# Reading a nanobody's interface with a PqqD family protein

An arginine on one of the target's strands meets the starting nanobody in two ways: its backbone pairs with the CDR3 loop, while its side chain forms a salt bridge. The target is a PqqD family protein from Bacteriovoracales, possibly just one domain of it. All structures and outcomes here are computed predictions, and none is a laboratory measurement.

Target sequence: MKIDLNKDVVYFMDEETLVITDLNADAKAYRVSGSLAKFSYELFQGNSTFTKLSKKFKEDEVKQLKSFLKDLESLSILRLSESAD

Starting nanobody: QVQLQESGGGLVQAGGSLRLSCAASGHIFSSRDMGWFRQAPGKEREFVGAISRYGSYTSYADSVKDRFTISRDNAKNTVYLEMNNLKPEDTAVYYCAANRPDSFFGISPEDYEYWGQGTQVTVSS

Here is the predicted structure of the unmutated complex.
Amino acid sequence: MKIDLNKDVVYFMDEETLVITDLNADAKAYRVSGSLAKFSYELFQGNSTFTKLSKKFKEDEVKQLKSFLKDLESLSILRLSESAD
Amino acid sequence: QVQLQESGGGLVQAGGSLRLSCAASGHIFSSRDMGWFRQAPGKEREFVGAISRYGSYTSYADSVKDRFTISRDNAKNTVYLEMNNLKPEDTAVYYCAANRPDSFFGISPEDYEYWGQGTQVTVSS
Repeated sequence: MKIDLNKDVVYFMDEETLVITDLNADAKAYRVSGSLAKFSYELFQGNSTFTKLSKKFKEDEVKQLKSFLKDLESLSILRLSESAD
Repeated sequence: QVQLQESGGGLVQAGGSLRLSCAASGHIFSSRDMGWFRQAPGKEREFVGAISRYGSYTSYADSVKDRFTISRDNAKNTVYLEMNNLKPEDTAVYYCAANRPDSFFGISPEDYEYWGQGTQVTVSS
């Protein structure tokens, strides 16, 4: 699984909360807290892969991480693609 | 209209256990993180814990970590708060809440838009 953040989406950590702002949607902001915040921040940075970042999660939690990313895709925050390795 | 309804509160001895339930409408429950908050007299509502809309992924306030467990039963549209080793300082009105659509796994009351009426938990020494 590979993600591409949409070009007019900006993000930053506000303490332990990830704030995601879609500049194309009148600066609509989304807030992500907890371990999802740290996971998403590292994934968005591009310094690691979904596979590596998800290793510390249980199998059922990995399915939930994928569902979370699909929700972000439906909100036009990012695009998901399958990558053959 | 969304309805959140808590049940299971009451009086319990210190060291005891209690399980709270919160029933929610199905169309909201399946799409939202669910949280538990509590409010003691004269204090602000404080975060107790939350469970993700995606399943069993949970978060807890430090004061209740390892004593409280949150779970959800999607077939019954119900979230639970299992409280063990209760202490007098756990005495409060406990509220169930449903997350705002633009907030994921929120820890502040501002991250939640639907609230139950609350259920009283009293822990005697």

That arginine is R31. Nearby, the binder's CDR2 lies against the helix carrying the target's Q64 and F68. Numbering runs sequentially along each chain, without an antibody scheme. Each round mutates the template, meaning the best design so far, and is compared with it.

## The strand and the neighboring helices

Round 1. Do D to Y at position 102 and F to L at position 104 together damage binding? The binder's D102 forms a salt bridge with the target's K28, touches Y30 and pairs with the R31 backbone. Its F104 makes backbone hydrogen bonds to R31 and S33 and packs against V32, F68 and L72.

Prediction: They do; binding suffers badly. No reliable pose emerges. Losing a charge and an aromatic ring could both matter, and their effects can't be separated.

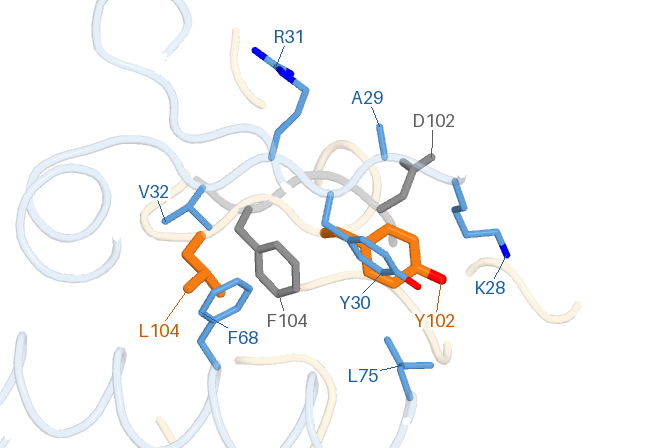
F104L and D102Y near the target's K28, R31 and F68, with old side chains gray, new ones orange and target residues blue. Here and below, any dashes link polar atoms that lie close in one sampled model; the description keeps to bonds found in a majority of the models.

Round 2. If we change Y to K at position 57, do we lose affinity? This CDR2 tyrosine rests on the target's S35, hydrogen bonding to its side chain and backbone.

Prediction: Yes, affinity falls steeply. The complex has no dependable arrangement. A flexible, charged lysine is probably a poor substitute for a flat ring here.

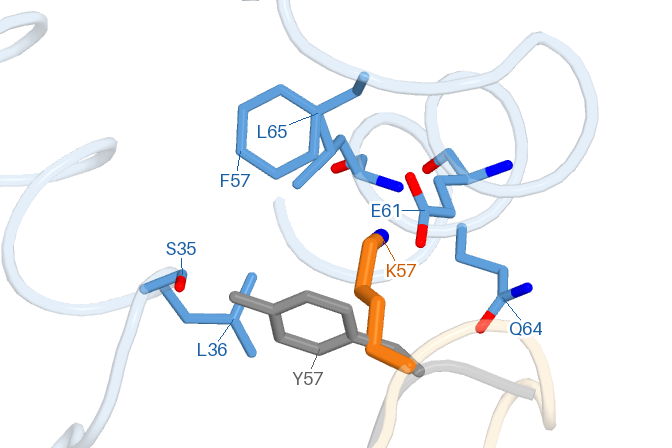
Y57K laid onto the earlier pose, near the target's S35, L36 and E61.

Round 3. Is binding enhanced by S to W at position 103 plus F to K at position 104? The binder's S103 only grazes the target's R31, while F104 lies against V32, F68 and L72.

Prediction: No, it is greatly diminished. The binder's placement becomes uncertain. Burying a charge among hydrophobic residues is usually costly, though the bulky tryptophan may share the blame.

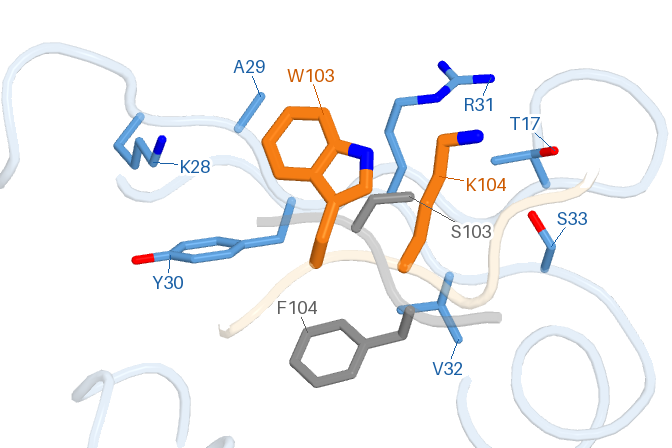
F104K and S103W laid onto the earlier pose, beside the target's strand residues K28 to S33.

Round 4. Suppose we swap F to T at position 104 alone, replacing the ring that meets the target's V32, F68 and L72. Is that an upgrade?

Prediction: No, a major downgrade. Again there is no trustworthy pose. Threonine has the same backbone groups for strand pairing, so the hydrophobic side chain is the likely missing ingredient.

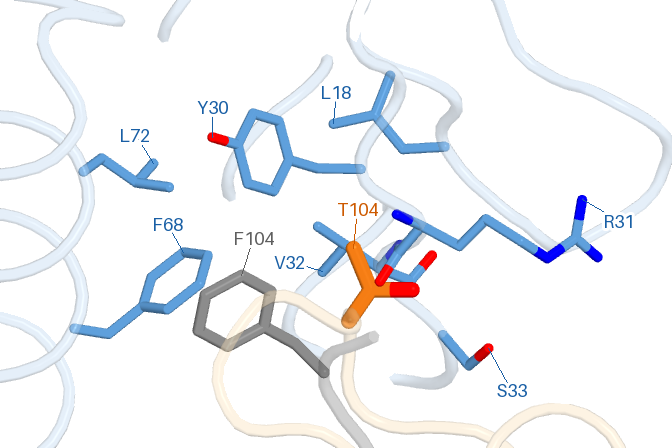
F104T laid onto the earlier pose, with the target's V32, F68 and L72.

## CDR2 around Q64 and S35

Round 5. Does S to T at position 52 damage binding? The binder's serine hydrogen bonds to the target's Q64.

Prediction: It doesn't; binding is stable. Threonine makes the same bond, and its extra methyl group seems to add little. The template keeps serine.

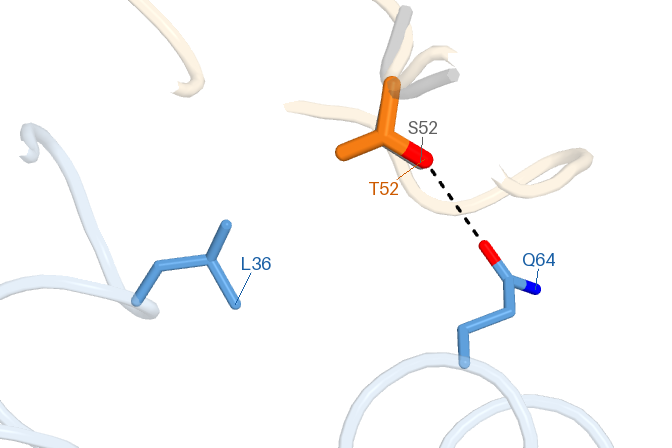
S52T near the target's L36 and Q64.

Round 6. If we change Y to F at position 57, do we lose affinity? This removes the hydroxyl from the tyrosine that hydrogen bonds to the target's S35.

Prediction: No, we gain it. The ring leaves S35 and packs against the target's L36, E61, Q64, L65 and its own F57, while the binder's backbone bonds to Q64. Without a hydroxyl to satisfy, the ring can apparently settle into a more hydrophobic spot. Although the binder's Y54 stops packing on D71, this becomes the template.

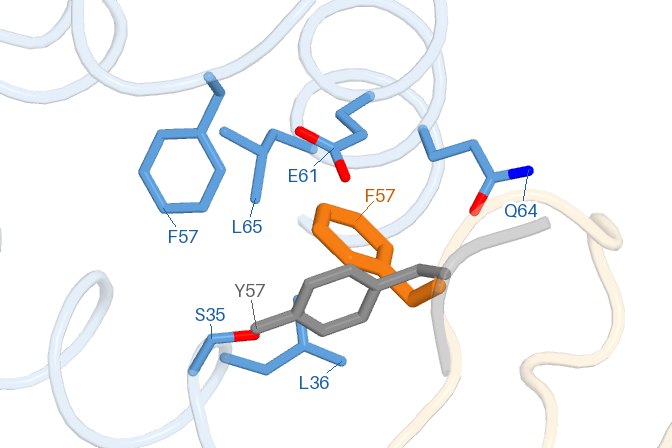
Y57F among the target's S35, L36, F57, Q64 and L65.

## CDR3 beside L36 and R31

Round 7. Is binding enhanced by F to L at position 105 plus S to R at position 108? In the template, the binder's F105 packs against the target's L36, and S108 just brushes R31.

Prediction: Yes, enhanced. L105 touches both S33 and L36, and R108 lies against R31 despite their shared positive charge. Elsewhere, the binder's Y54 regains its packing on D71, and S52 loses its bond to Q64. Leucine may fit better, or the arginines may stack, but neither mutation can claim the credit alone. Both enter the template.

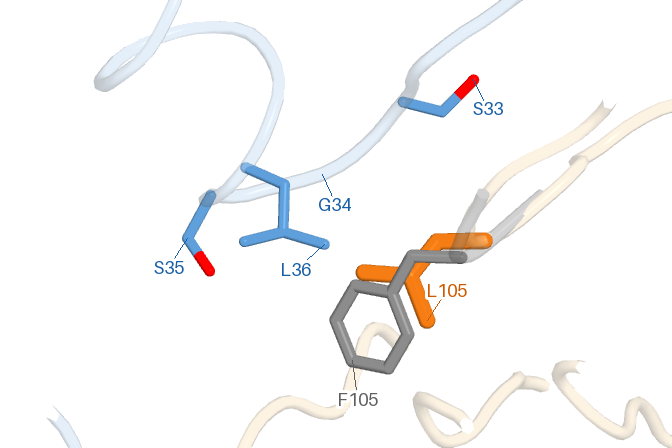
F105L beside the target's S33, G34, S35 and L36.

Round 8. Suppose we swap L to I at position 105, where leucine touches the target's S33 and L36. Is that an upgrade?

Prediction: No, a downgrade. Isoleucine keeps S33 and adds a backbone hydrogen bond to it, but loses L36. The binder's D102 also stops packing on K28. Branching closer to the backbone probably gives the wrong shape for reaching L36.

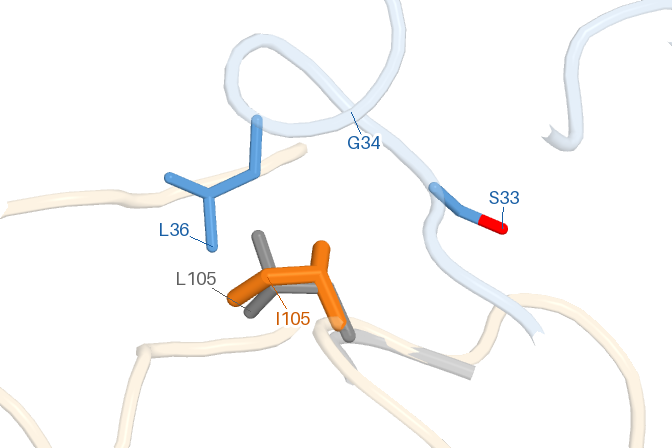
L105I near the target's S33, G34 and L36.

## Small and polar residues on both loops

Round 9. Does G to F at position 55 damage binding? This CDR2 glycine offers a backbone hydrogen bond to the target's Q64.

Prediction: It does; binding suffers. The bond disappears, and phenylalanine makes only glancing contact with Q64. Glycine may permit a backbone shape that larger residues resist.

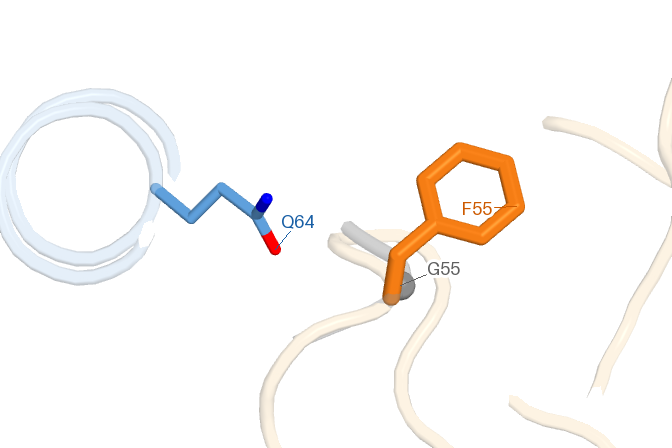
G55F beside the target's Q64.

Round 10. If we change D to W at position 111, do we lose affinity? The binder's aspartate forms the salt bridge with the target's R31.

Prediction: Yes, affinity falls. Tryptophan packs against T17 and R31, while the binder's S56 loses its contact with E61. The new packing apparently can't repay the lost charge pair, even though the binder's R108 no longer sits close to R31's charge.

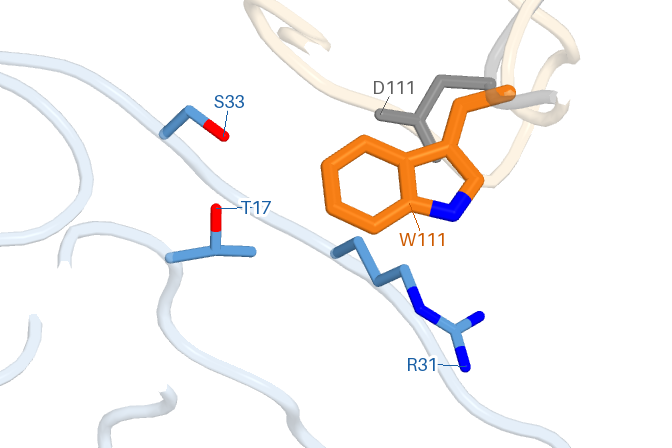
D111W with the target's T17, R31 and S33.

Round 11. Is binding enhanced by S to P at position 103? The binder's serine hardly contacts the target's R31, but sits between two residues that pair with its strand.

Prediction: No, it is sharply diminished. The binder adopts a different pose, and proline finds no consistent contact. Its rigid ring and missing amide hydrogen may disrupt the backbone geometry that pairing requires.

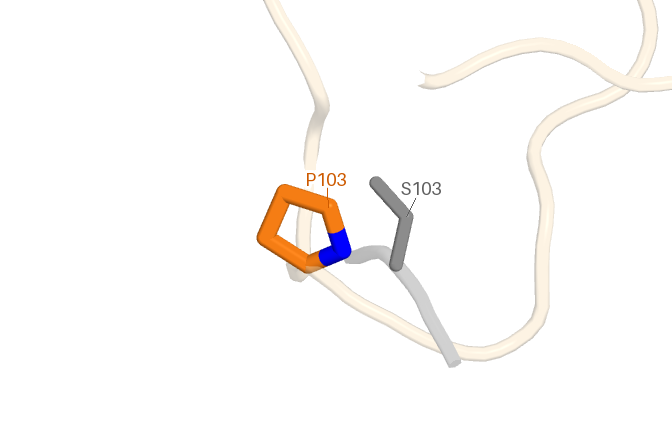
S103P with the old binder laid onto the new pose, where no target residue is close enough to draw.

Round 12. Suppose we swap S to N at position 56. Is that an upgrade? The binder's serine hydrogen bonds to the target's D60 and Q64 and touches E61.

Prediction: No, a downgrade. Asparagine packs against E61 and Q64 and keeps a backbone bond to Q64, but the side-chain hydrogen bonds vanish. The short hydroxyl seems better placed than a longer amide.

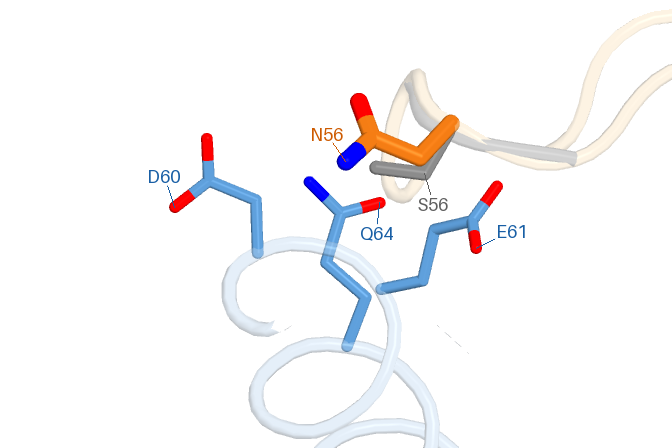
S56N beside the target's D60, E61 and Q64.

## The surface around F68

Round 13. Does F to W at position 104 damage binding? The binder's phenylalanine packs against the target's V32, F68 and L72.

Prediction: It doesn't; binding improves. Tryptophan keeps those contacts and the backbone bonds to R31 and S33, and also reaches Y30, L36 and L75. The larger ring system probably fills the hydrophobic pocket more completely. The binder's S56 slips off E61, but W104 joins the template.

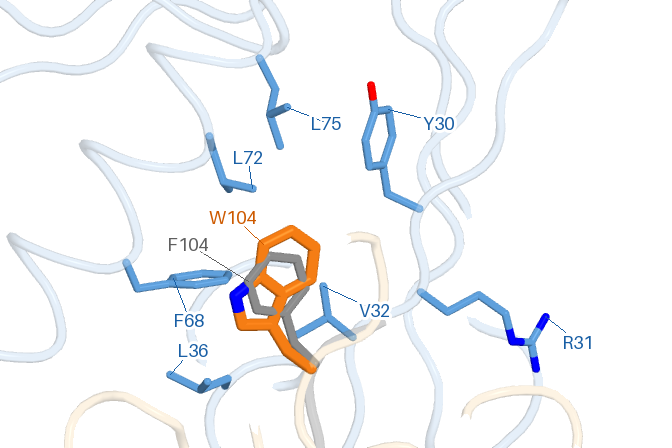
F104W among the target's Y30, V32, L36, F68, L72 and L75.

Round 14. If we change Y to F at position 54, do we lose affinity? The binder's tyrosine lies along the target's Q64, S67, F68 and D71, hydrogen bonding to D71 and, through its backbone, to Q64.

Prediction: No, affinity is about the same. Phenylalanine touches only Q64 and S67, and the binder's W104 loses L36. However, its R53 now bonds to S67 and forms a salt bridge with D71, and S52 regains Q64. These shifts plausibly cancel out. The template keeps tyrosine.

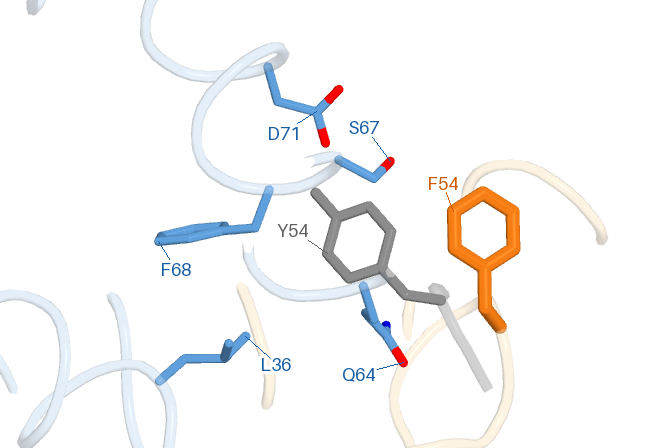
Y54F along the target's Q64, S67, F68 and D71.

Round 15. Is binding enhanced by W to Y at position 104? The binder's tryptophan spans the target's Y30, V32, L36, F68, L72 and L75.

Prediction: No, diminished. The backbone bonds survive, but packing shrinks to V32 and F68. A smaller ring with a polar tip likely suits this greasy pocket less well.

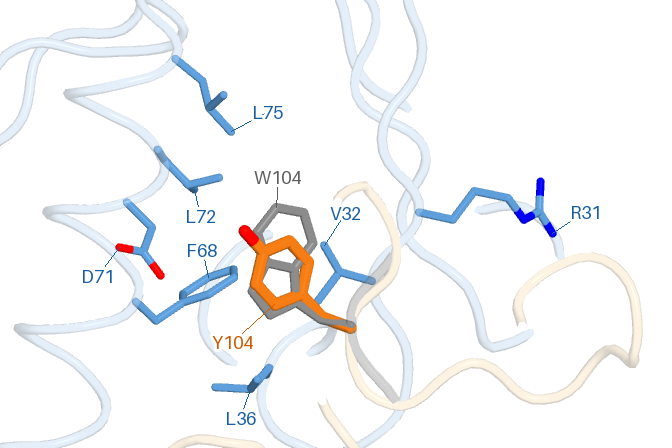
W104Y near the target's V32, F68, L72 and L75.

## Along S33 and R31

Round 16. Suppose we swap L to Q at position 105, replacing the leucine against the target's S33 and L36. Is that an upgrade?

Prediction: No, a severe downgrade. The pose changes, leaving glutamine without a stable contact. It is close to leucine in size, so polarity is the probable problem.

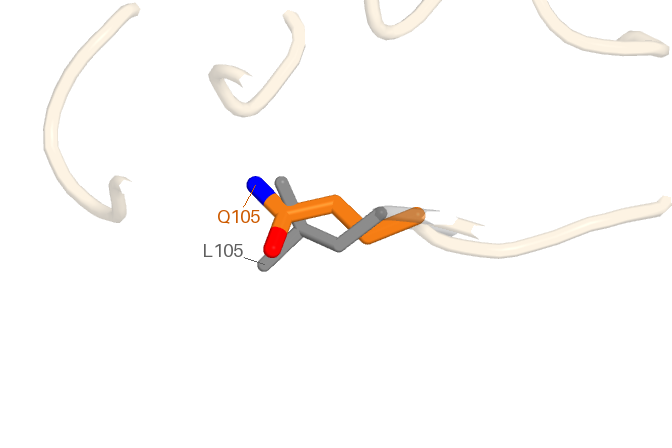
L105Q with the old binder laid onto the new pose, where no target residue is near enough to draw.

Round 17. Does L to F at position 105 damage binding? This restores the starting residue where leucine meets the target's S33 and L36.

Prediction: It does; binding suffers heavily. No credible pose remains, so contacts can't explain why a once-tolerated ring fails. It may be incompatible with the binder's W104 or R108, both absent from the starting design.

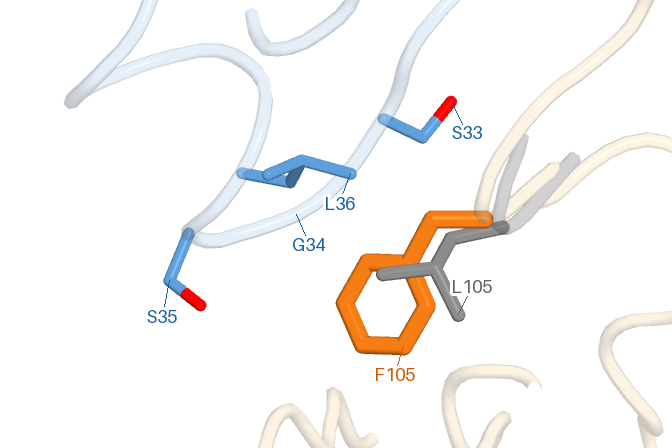
L105F beside the target's S33, G34, S35 and L36.

Round 18. If we change D to Y at position 111, removing the salt bridge to the target's R31, do we lose affinity?

Prediction: Yes, affinity falls steeply, and the pose is unresolved. As with tryptophan, the lost negative charge is the likely cause, though why tyrosine fares worse is unclear.

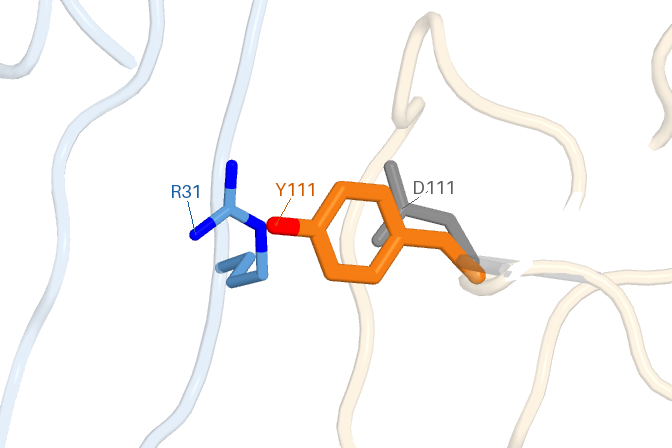
D111Y laid onto the earlier pose, beside the target's R31.

## What this target wants

The best design comes from round 13 and carries Y to F at position 57, F to W at 104, F to L at 105 and S to R at 108. Its interface is modelled with confidence, and it is predicted to bind far better than the starting nanobody.

Final nanobody: QVQLQESGGGLVQAGGSLRLSCAASGHIFSSRDMGWFRQAPGKEREFVGAISRYGSFTSYADSVKDRFTISRDNAKNTVYLEMNNLKPEDTAVYYCAANRPDSWLGIRPEDYEYWGQGTQVTVSS

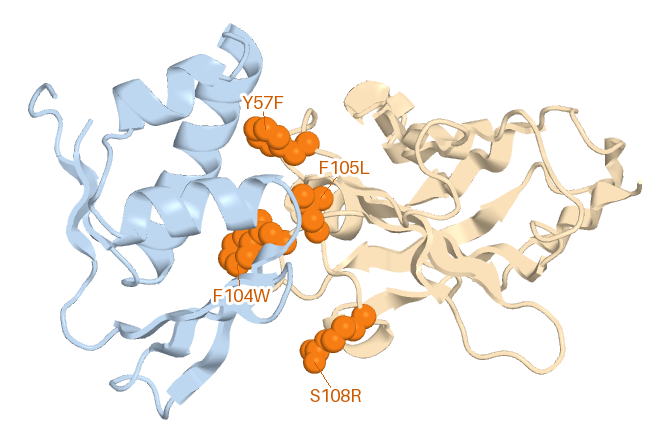
The final complex, with the target pale blue, the binder pale orange and side chains that differ from the start as orange spheres.

The predictions favor hydrophobic side chains of particular shapes. Binder position 104 does best with tryptophan in the pocket around the target's V32, F68 and L72. Position 57 prefers phenylalanine against L36 and L65, and 105 prefers leucine against S33 and L36.

Around these, they favor keeping the binder's D111 opposite the target's R31, and its G55 and S56 beside Q64. D102 pairs with the target's K28 and R108 lies against R31, though neither is tested alone. Positions 52 and 54 tolerate conservative swaps.

The choices to avoid, by these predictions, are small or polar residues at 104, lysine at 57, proline at 103, aromatics at 55 or 111, and isoleucine, glutamine or phenylalanine at 105 in the backgrounds tried.